The target is a response regulatory domain-containing protein from Cytophagales.

Target sequence: MSAKYQHILVVDDDKTFIYLNYKLLSKITGCKKILLKMSGVTALQYLEECDQAQDFPDLISMDWNMPLGNGNDFLEEYSKKFYQKYPGTKVVIISGVTSEIQSEHIKKYEFVIGFLPKPVNEQTLASVIL

Starting nanobody, numbered sequentially along its chain: QVQLVESGGGLVQTGGSLRLSCAASGRTSSLRAMGWFRQAPGKEREFVSSILLPYGETFYANSVKGRFTISRDNAKNTVYLQMNSLKAEDTAVYYCAAARIAVGFGDGQSIYDYWGQGTQVTVSS

The predicted pose of the binder on its target:
Amino acid sequence: MSAKYQHILVVDDDKTFIYLNYKLLSKITGCKKILLKMSGVTALQYLEECDQAQDFPDLISMDWNMPLGNGNDFLEEYSKKFYQKYPGTKVVIISGVTSEIQSEHIKKYEFVIGFLPKPVNEQTLASVIL
Amino acid sequence: QVQLVESGGGLVQTGGSLRLSCAASGRTSSLRAMGWFRQAPGKEREFVSSILLPYGETFYANSVKGRFTISRDNAKNTVYLQMNSLKAEDTAVYYCAAARIAVGFGDGQSIYDYWGQGTQVTVSS
């Protein structure tokens, strides 16, 4: 239906939630290139590859509370390496915990467009990304 | 820079109704949420209601569900709070707020970037 998203990256260390997010995003956007990464490290490696291949995601949906690192470390590295070159790419953050400290950290990044509860509600996700 | 201007506050009897308005001006195209918070004397500021932009999904504090309705004028950058069945505990200064991030949580106060000056609502018996 929508041609807005041609390349989506989903980052979540939980196999069940990452697959649910994949299915929701596929349904909402119709995007056929949705890649799944289970850590911030592998997500950043993938983004380096995307940069080299000149095929960079339009949207990144990421879990905030990943083991052995949090979304803040990902956002800091992403902002340094990629934001200036790809200012059109947007990030939606998914979290199982709402925290005022986490909210203030994500607010400083212009590329973050949503902060949503886990599990992801289809109507809410659609209202943010469409 | 976004400016928010509230209007519609005042004195009303218990059981009465009041409608608040908040007009946003400036760089409003970046806004993804608008909402209302309130602060009663001696209490912390608390969430009342919010609406996501542009698609209009709404959220409410439990204390106001069924009595308050948030809405927006799509042609204008204005949100409204219709307050019905008002109670003494609704007495507070009501603040309009706006955010560049769509907040799917009902109490994401720290995410809101812009705040109005507030309008007093007083509910008397």

All structures and binding effects here are inferred by computation, not observed.

Is predicted binding lower or higher after changing the binder's phenylalanine 105 to tyrosine?

Result: Lower. In CDR3, Phe105 packs against target Ser95, Thr98, Phe115, Leu116 and Pro117. Tyrosine keeps the last three contacts and hydrogen-bonds to the Ser95 backbone, but loses Thr98. The new bond may not repay the cost of bringing a hydroxyl into a largely nonpolar patch. The starting design remains the parent, the basis for further mutants.

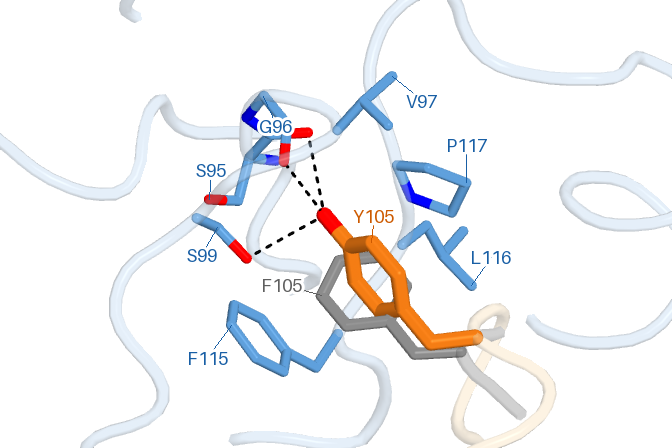
Phenylalanine 105 (gray) to tyrosine (orange), with target residues including Ser95, Phe115, Leu116 and Pro117 in blue. Throughout, dashed lines are the polar contacts of just the one model drawn; the text follows the consensus of the predictions, so the two can differ.

How does predicted affinity change with arginine 32 to valine and valine 103 to isoleucine?

Result: It falls sharply. In the parent, CDR1's Arg32 lies against target Ile113, while CDR3's Val103 only grazes target Phe115. The mutant cannot be placed reliably on the target, so neither replacement can be singled out.

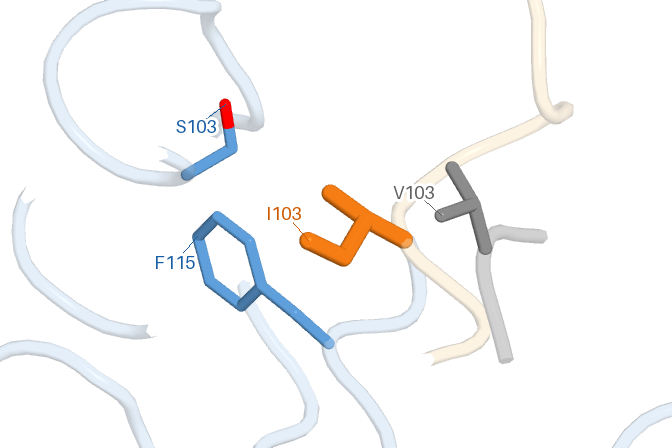
Valine 103 to isoleucine, with target Ser103 and Phe115.

Does a mutant with arginine 32 to tyrosine and tyrosine 112 to phenylalanine retain, exceed or fall short of the parent's predicted binding?

Result: It falls far short, with no dependable binding arrangement. CDR3's Tyr112 bonds to target Lys107 through its backbone, which phenylalanine could also do. That casts suspicion on the ring at position 32, though the pairing leaves the cause open.

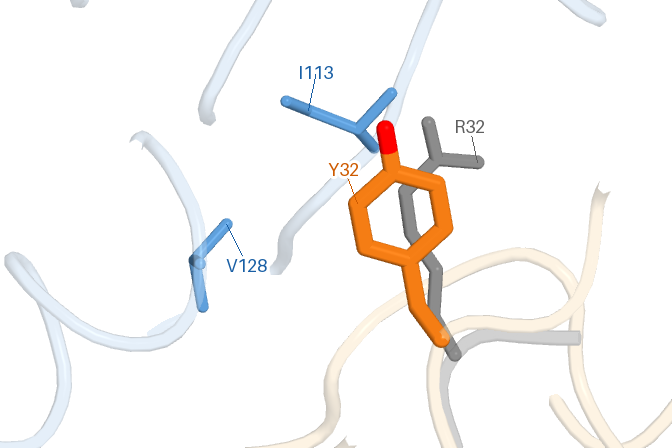
Arginine 32 to tyrosine, with target Ile113 and Val128.

What is the expected affinity change for arginine 32 to lysine with serine 110 to alanine?

Result: A large decrease. In the parent, CDR3's Ser110 sits against a target helix, touching Glu104 and bonding through its backbone to Lys107. Lysine keeps the charge at 32 and alanine removes only a hydroxyl, yet the model finds no convincing complex.

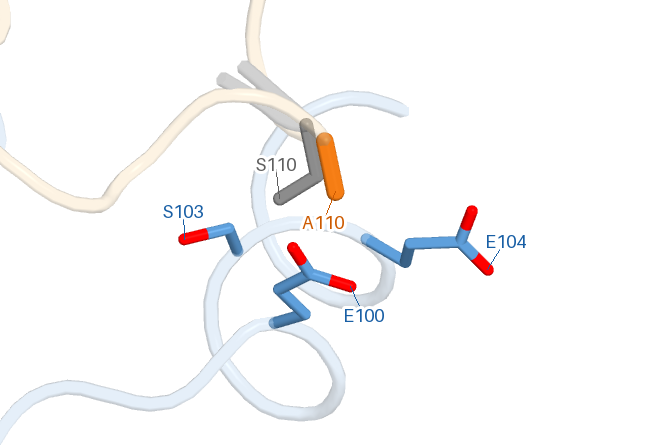
Serine 110 to alanine, with target Glu100, Ser103 and Glu104.

Is predicted binding lower or higher after glutamate 57 to leucine and alanine 102 to phenylalanine?

Result: Much lower, and the mutant's placement is uncertain. CDR2's Glu57 hydrogen-bonds to target Thr124, which a leucine side chain cannot do. CDR3's Ala102 pairs its backbone with target Ile113 and Phe115 and packs on Val128. A ring might disturb that close fit, but either replacement could contribute.

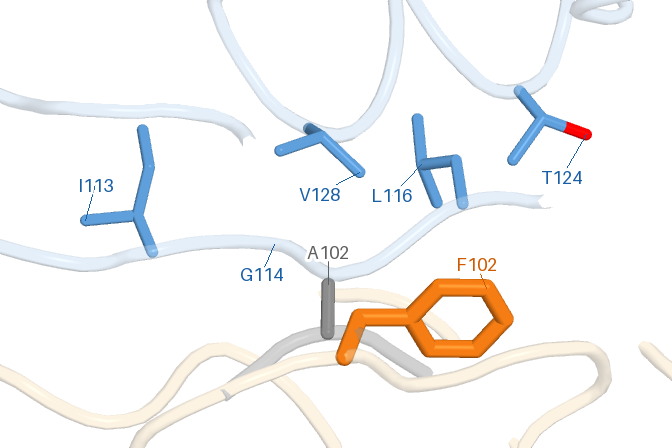
Alanine 102 to phenylalanine, with target Ile113, Gly114, Leu116 and Val128.

How does predicted affinity respond to arginine 100 to lysine and phenylalanine 105 to proline?

Result: It falls. In CDR3, Arg100 only brushes target Lys107, and neither new residue holds a lasting contact. The ring's packing disappears, as does the backbone bond from binder Gly104 to target Phe115, possibly because proline constrains the loop. New polar links to target Glu100 and Lys107 evidently do not compensate.

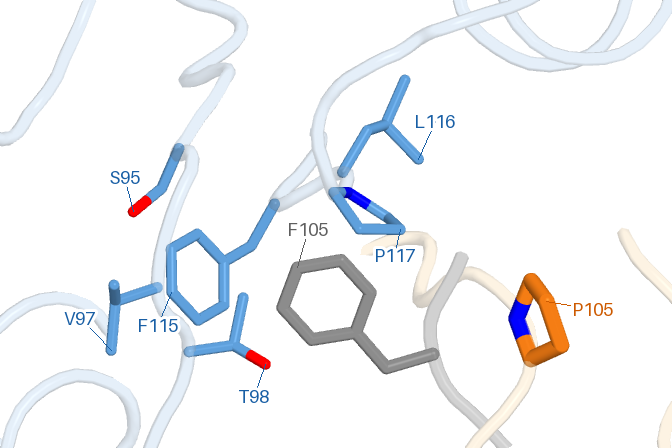
Phenylalanine 105 to proline, with target Thr98, Phe115, Leu116 and Pro117.

Does phenylalanine 105 to tyrosine with glutamine 109 to asparagine retain, exceed or fall short of the parent's predicted binding?

Result: It falls short. Tyr105 packs on target Thr98, Phe115, Leu116 and Pro117, but misses Ser95. CDR3's position 109 goes from no stable contact to a faint one with target Glu100. Tyrosine already fares worse alone, and asparagine does not rescue it.

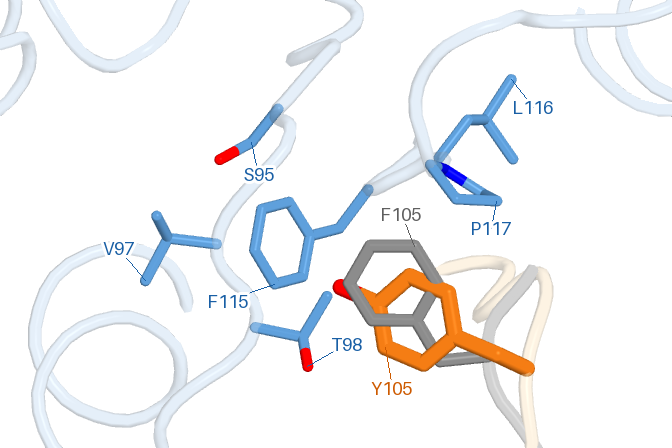
Phenylalanine 105 to tyrosine, with target Ser95, Thr98, Phe115 and Pro117.

What is the expected affinity change for arginine 32 to lysine alone?

Result: A decrease. Lysine loses the contact with target Ile113, although binder Arg100 gains a bond to the target's Lys107 backbone. Arginine's reach and flat tip seem to matter beyond its charge. The drop is milder than when Ala110 accompanies it, suggesting that the alanine adds its own cost.

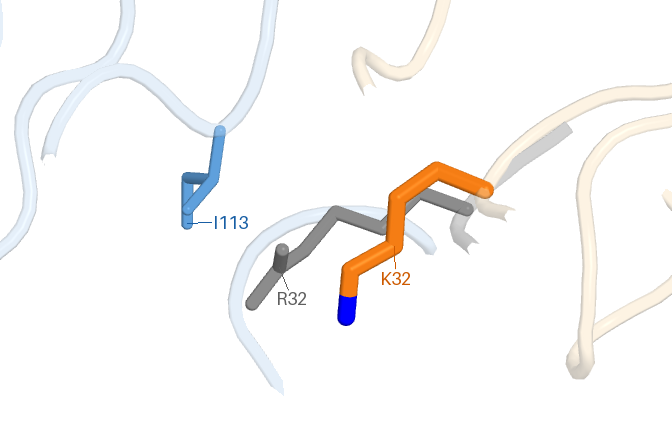
Arginine 32 to lysine, with target Ile113.

Is predicted binding lower or higher after isoleucine 111 to phenylalanine?

Result: Higher. CDR3's Ile111 touches target Ser103 and Phe115. Phenylalanine keeps both and adds Ile106 and Lys107, probably filling the space between helix and strand more fully. Binder Asp113 gains a salt bridge to target Lys107, while binder Tyr112 loses its bond there and Phe105 leaves target Leu116. This mutant becomes the parent.

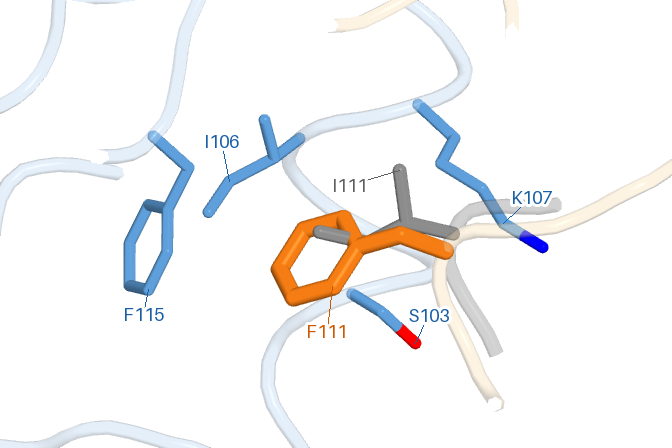
Isoleucine 111 to phenylalanine, with target Ser103, Ile106, Lys107 and Phe115.

How does predicted affinity change with arginine 100 to proline and glycine 104 to glutamine?

Result: It falls steeply, leaving no trustworthy complex. Arg100 has only a glancing contact with target Glu110, but Gly104 pairs its backbone with target Phe115. Both replacements restrict the shapes CDR3 can take, so either might upset that pairing.

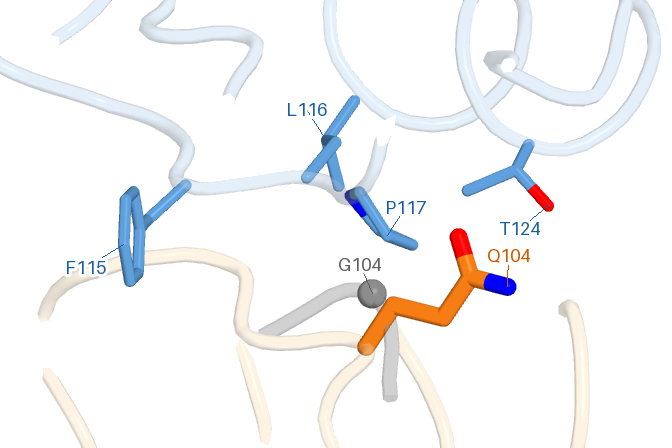
Glycine 104 to glutamine, with target Phe115, Leu116 and Pro117.

Does tyrosine 55 to glycine with aspartate 107 to asparagine retain, exceed or fall short of the parent's predicted binding?

Result: It exceeds it. CDR2's Tyr55 rests on the target's helical Ser127, whereas glycine forms a backbone-to-backbone bond with it, and binder Leu52 now touches it too. Removing the ring plausibly lets the loop approach. CDR3's position 107 merely shifts a faint contact from target Thr98 to Glu100, though losing its negative charge there could help. Binder Arg32 also ends up near the like-charged target Lys90. Both replacements enter the parent.

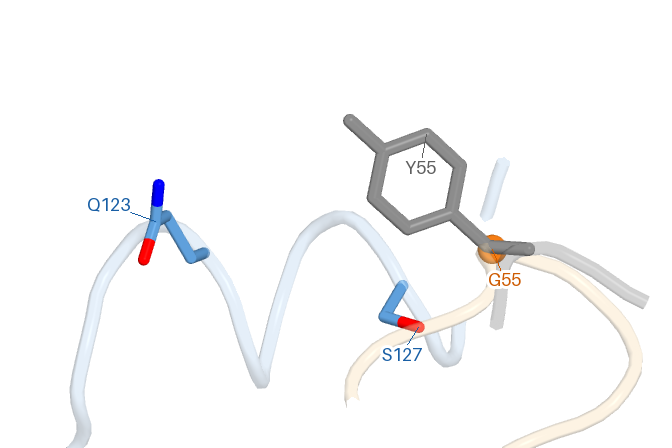
Tyrosine 55 to glycine, with target Gln123 and Ser127.

What is the expected affinity change for leucine 52 to phenylalanine with serine 110 to lysine?

Result: A decrease. CDR2's position 52 moves its contact from target Ser127 to Val128. In this parent, Ser110 hydrogen-bonds to target Glu100, Ser103 and Lys107. Lysine still touches Glu100 but keeps only the backbone bond to Lys107, and binder Gln109 also loses its bond to Glu100. Dismantling this network likely outweighs the bonds gained by binder Glu57.

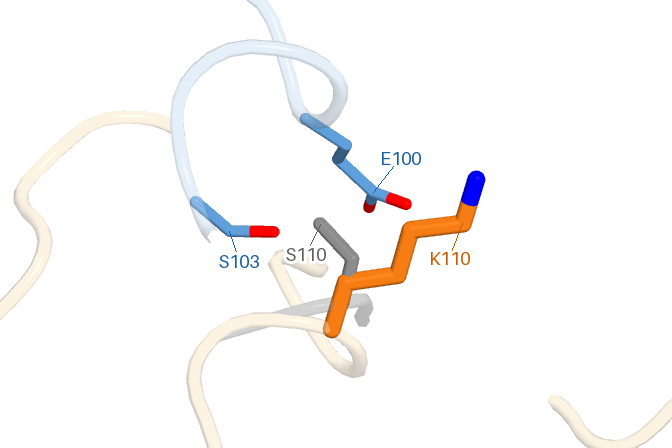
Serine 110 to lysine, with target Glu100 and Ser103.

Is predicted binding lower or higher after proline 54 to serine and phenylalanine 105 to glycine?

Result: Lower. CDR2's Pro54 skims target Ser127, Val128 and Leu130, and serine adds a bond to the Ser127 backbone. Glycine, however, gives up the packing on target Thr98 and Phe115, and binder Ser110 loses a bond to target Glu100. The missing ring is the likelier cause.

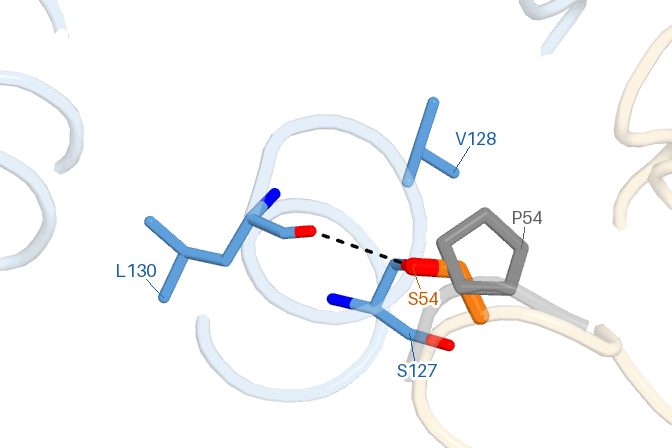
Proline 54 to serine, with target Ser127, Val128 and Leu130.

How does predicted affinity respond to proline 54 to leucine?

Result: It holds about steady. Leucine packs on target Leu130, the last residue of the chain, and binder Phe105 picks up target Pro117. Contact at this edge of the site seems to be worth little, and the parent is unchanged.

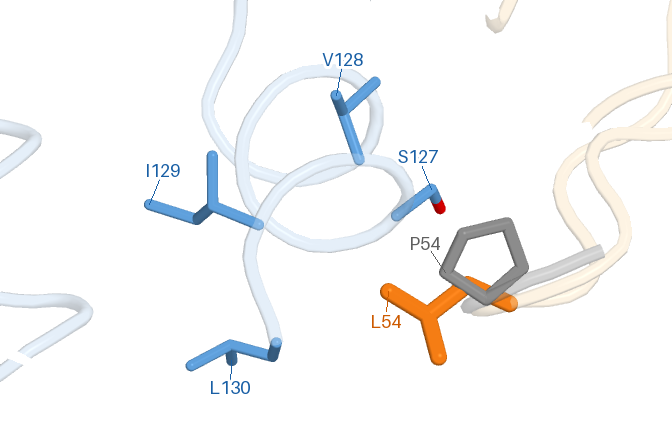
Proline 54 to leucine, with target Ser127, Val128, Ile129 and Leu130.

Does leucine 52 to phenylalanine with proline 54 to arginine retain, exceed or fall short of the parent's predicted binding?

Result: It exceeds it. Phe52 trades target Ser127 for Leu116 and Val128, nonpolar partners well suited to a ring, while Arg54 only just meets Ser127. The contacts point to Phe52, which would implicate Lys110 in the earlier decrease, but no mutant tests it alone. Both replacements are carried forward.

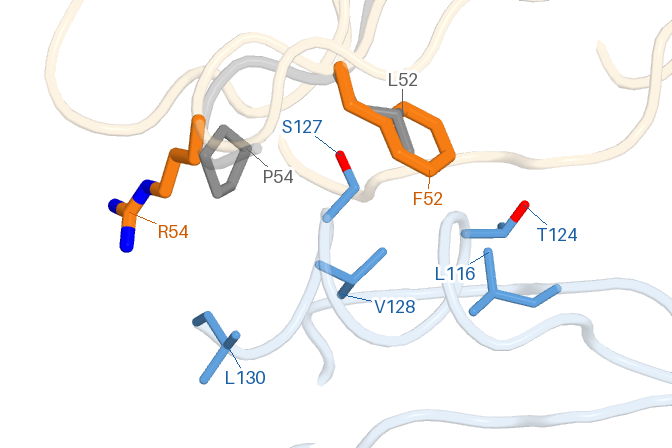
Leucine 52 to phenylalanine and proline 54 to arginine, with target Leu116, Ser127, Val128 and Leu130.

What is the expected affinity change for glutamate 57 to leucine with phenylalanine 105 to leucine?

Result: A decrease. Leu57 still lies against target Gln123 and Thr124 but loses the hydrogen bonds to Thr124 and Ser127. Binder Gly55 and Gly56 also release Ser127. Leu105 no longer reaches target Leu116, and binder Phe111 slips off target Lys107. Both loops lose contacts, so the cost may be shared.

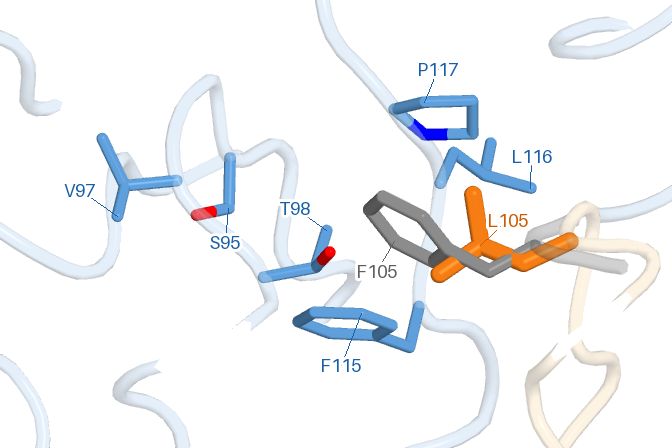
Phenylalanine 105 to leucine, with target Thr98, Phe115, Leu116 and Pro117.

Is predicted binding lower or higher after alanine 102 to tyrosine?

Result: Lower. Tyrosine keeps the backbone bonds to target Ile113 and Phe115 and the packing on Val128. However, binder Phe52 leaves target Leu116, and Gly55 and Gly56 lose their bonds to target Ser127. Binder Arg54 bonds to the target's Leu130 backbone but nears its positive Lys4. The bulky ring appears to displace CDR2.

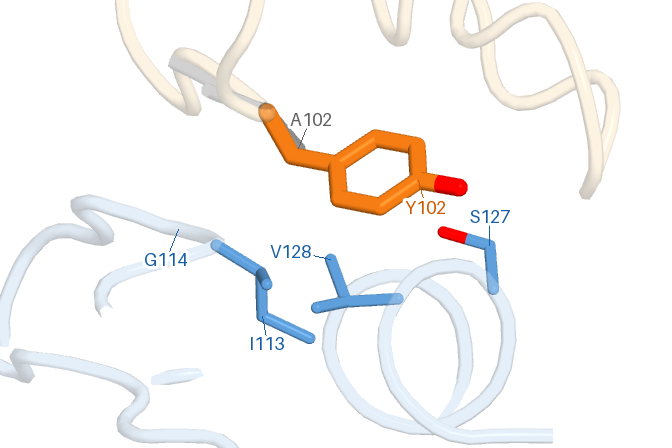
Alanine 102 to tyrosine, with target Ile113, Gly114, Ser127 and Val128.

How does predicted affinity change with arginine 32 to aspartate and glycine 104 to proline?

Result: It falls sharply, and no reliable complex emerges. Aspartate could relieve the repulsion from target Lys90, but may be too short to reach Ile113. Proline lacks the backbone NH that glycine can offer target Phe115. Their separate effects are unknown.

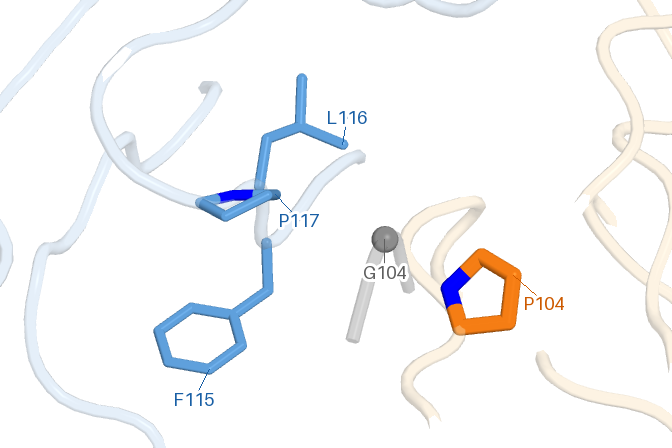
Glycine 104 to proline, overlaid on the parent's pose, with target Phe115, Leu116 and Pro117.

The best design overall combines leucine 52 to phenylalanine, proline 54 to arginine, tyrosine 55 to glycine, aspartate 107 to asparagine and isoleucine 111 to phenylalanine. Its predicted binding is far better than the starting design's, and its interface is modelled with confidence.

Final sequence: QVQLVESGGGLVQTGGSLRLSCAASGRTSSLRAMGWFRQAPGKEREFVSSIFLRGGETFYANSVKGRFTISRDNAKNTVYLQMNSLKAEDTAVYYCAAARIAVGFGNGQSFYDYWGQGTQVTVSS

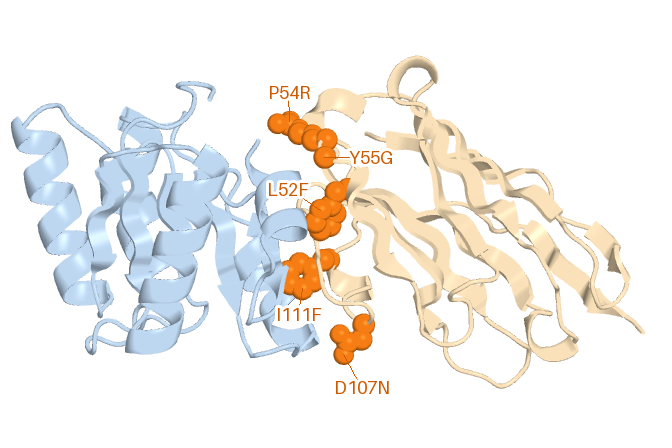
The final complex, with the target pale blue, the binder pale orange and the changed side chains as orange spheres.

The predictions favor a CDR3 that pairs its backbone with target Ile113 and Phe115, using a small alanine at 102 and glycine at 104, with Ile101 packed alongside. They favor phenylalanine at 105, over the target's Phe115 to Pro117 stretch, and at 111, between its helix and strand. The polar face of that helix suits Ser110, bonded to target Glu100 and Ser103, and Asp113, paired with target Lys107.

In CDR2, the favored arrangement puts phenylalanine at 52 against target Leu116 and Val128, glycines at 55 and 56 beside target Ser127, and Glu57 bonded to target Thr124. Position 54 appears tolerant. In CDR1, Arg32 is preferred against target Ile113, despite the nearby Lys90.

The predictions argue against bulk at 102, a hydroxyl or a smaller side chain at 105, and replacing Arg32, Glu57, Gly104 or Ser110, although much of that evidence comes from paired replacements.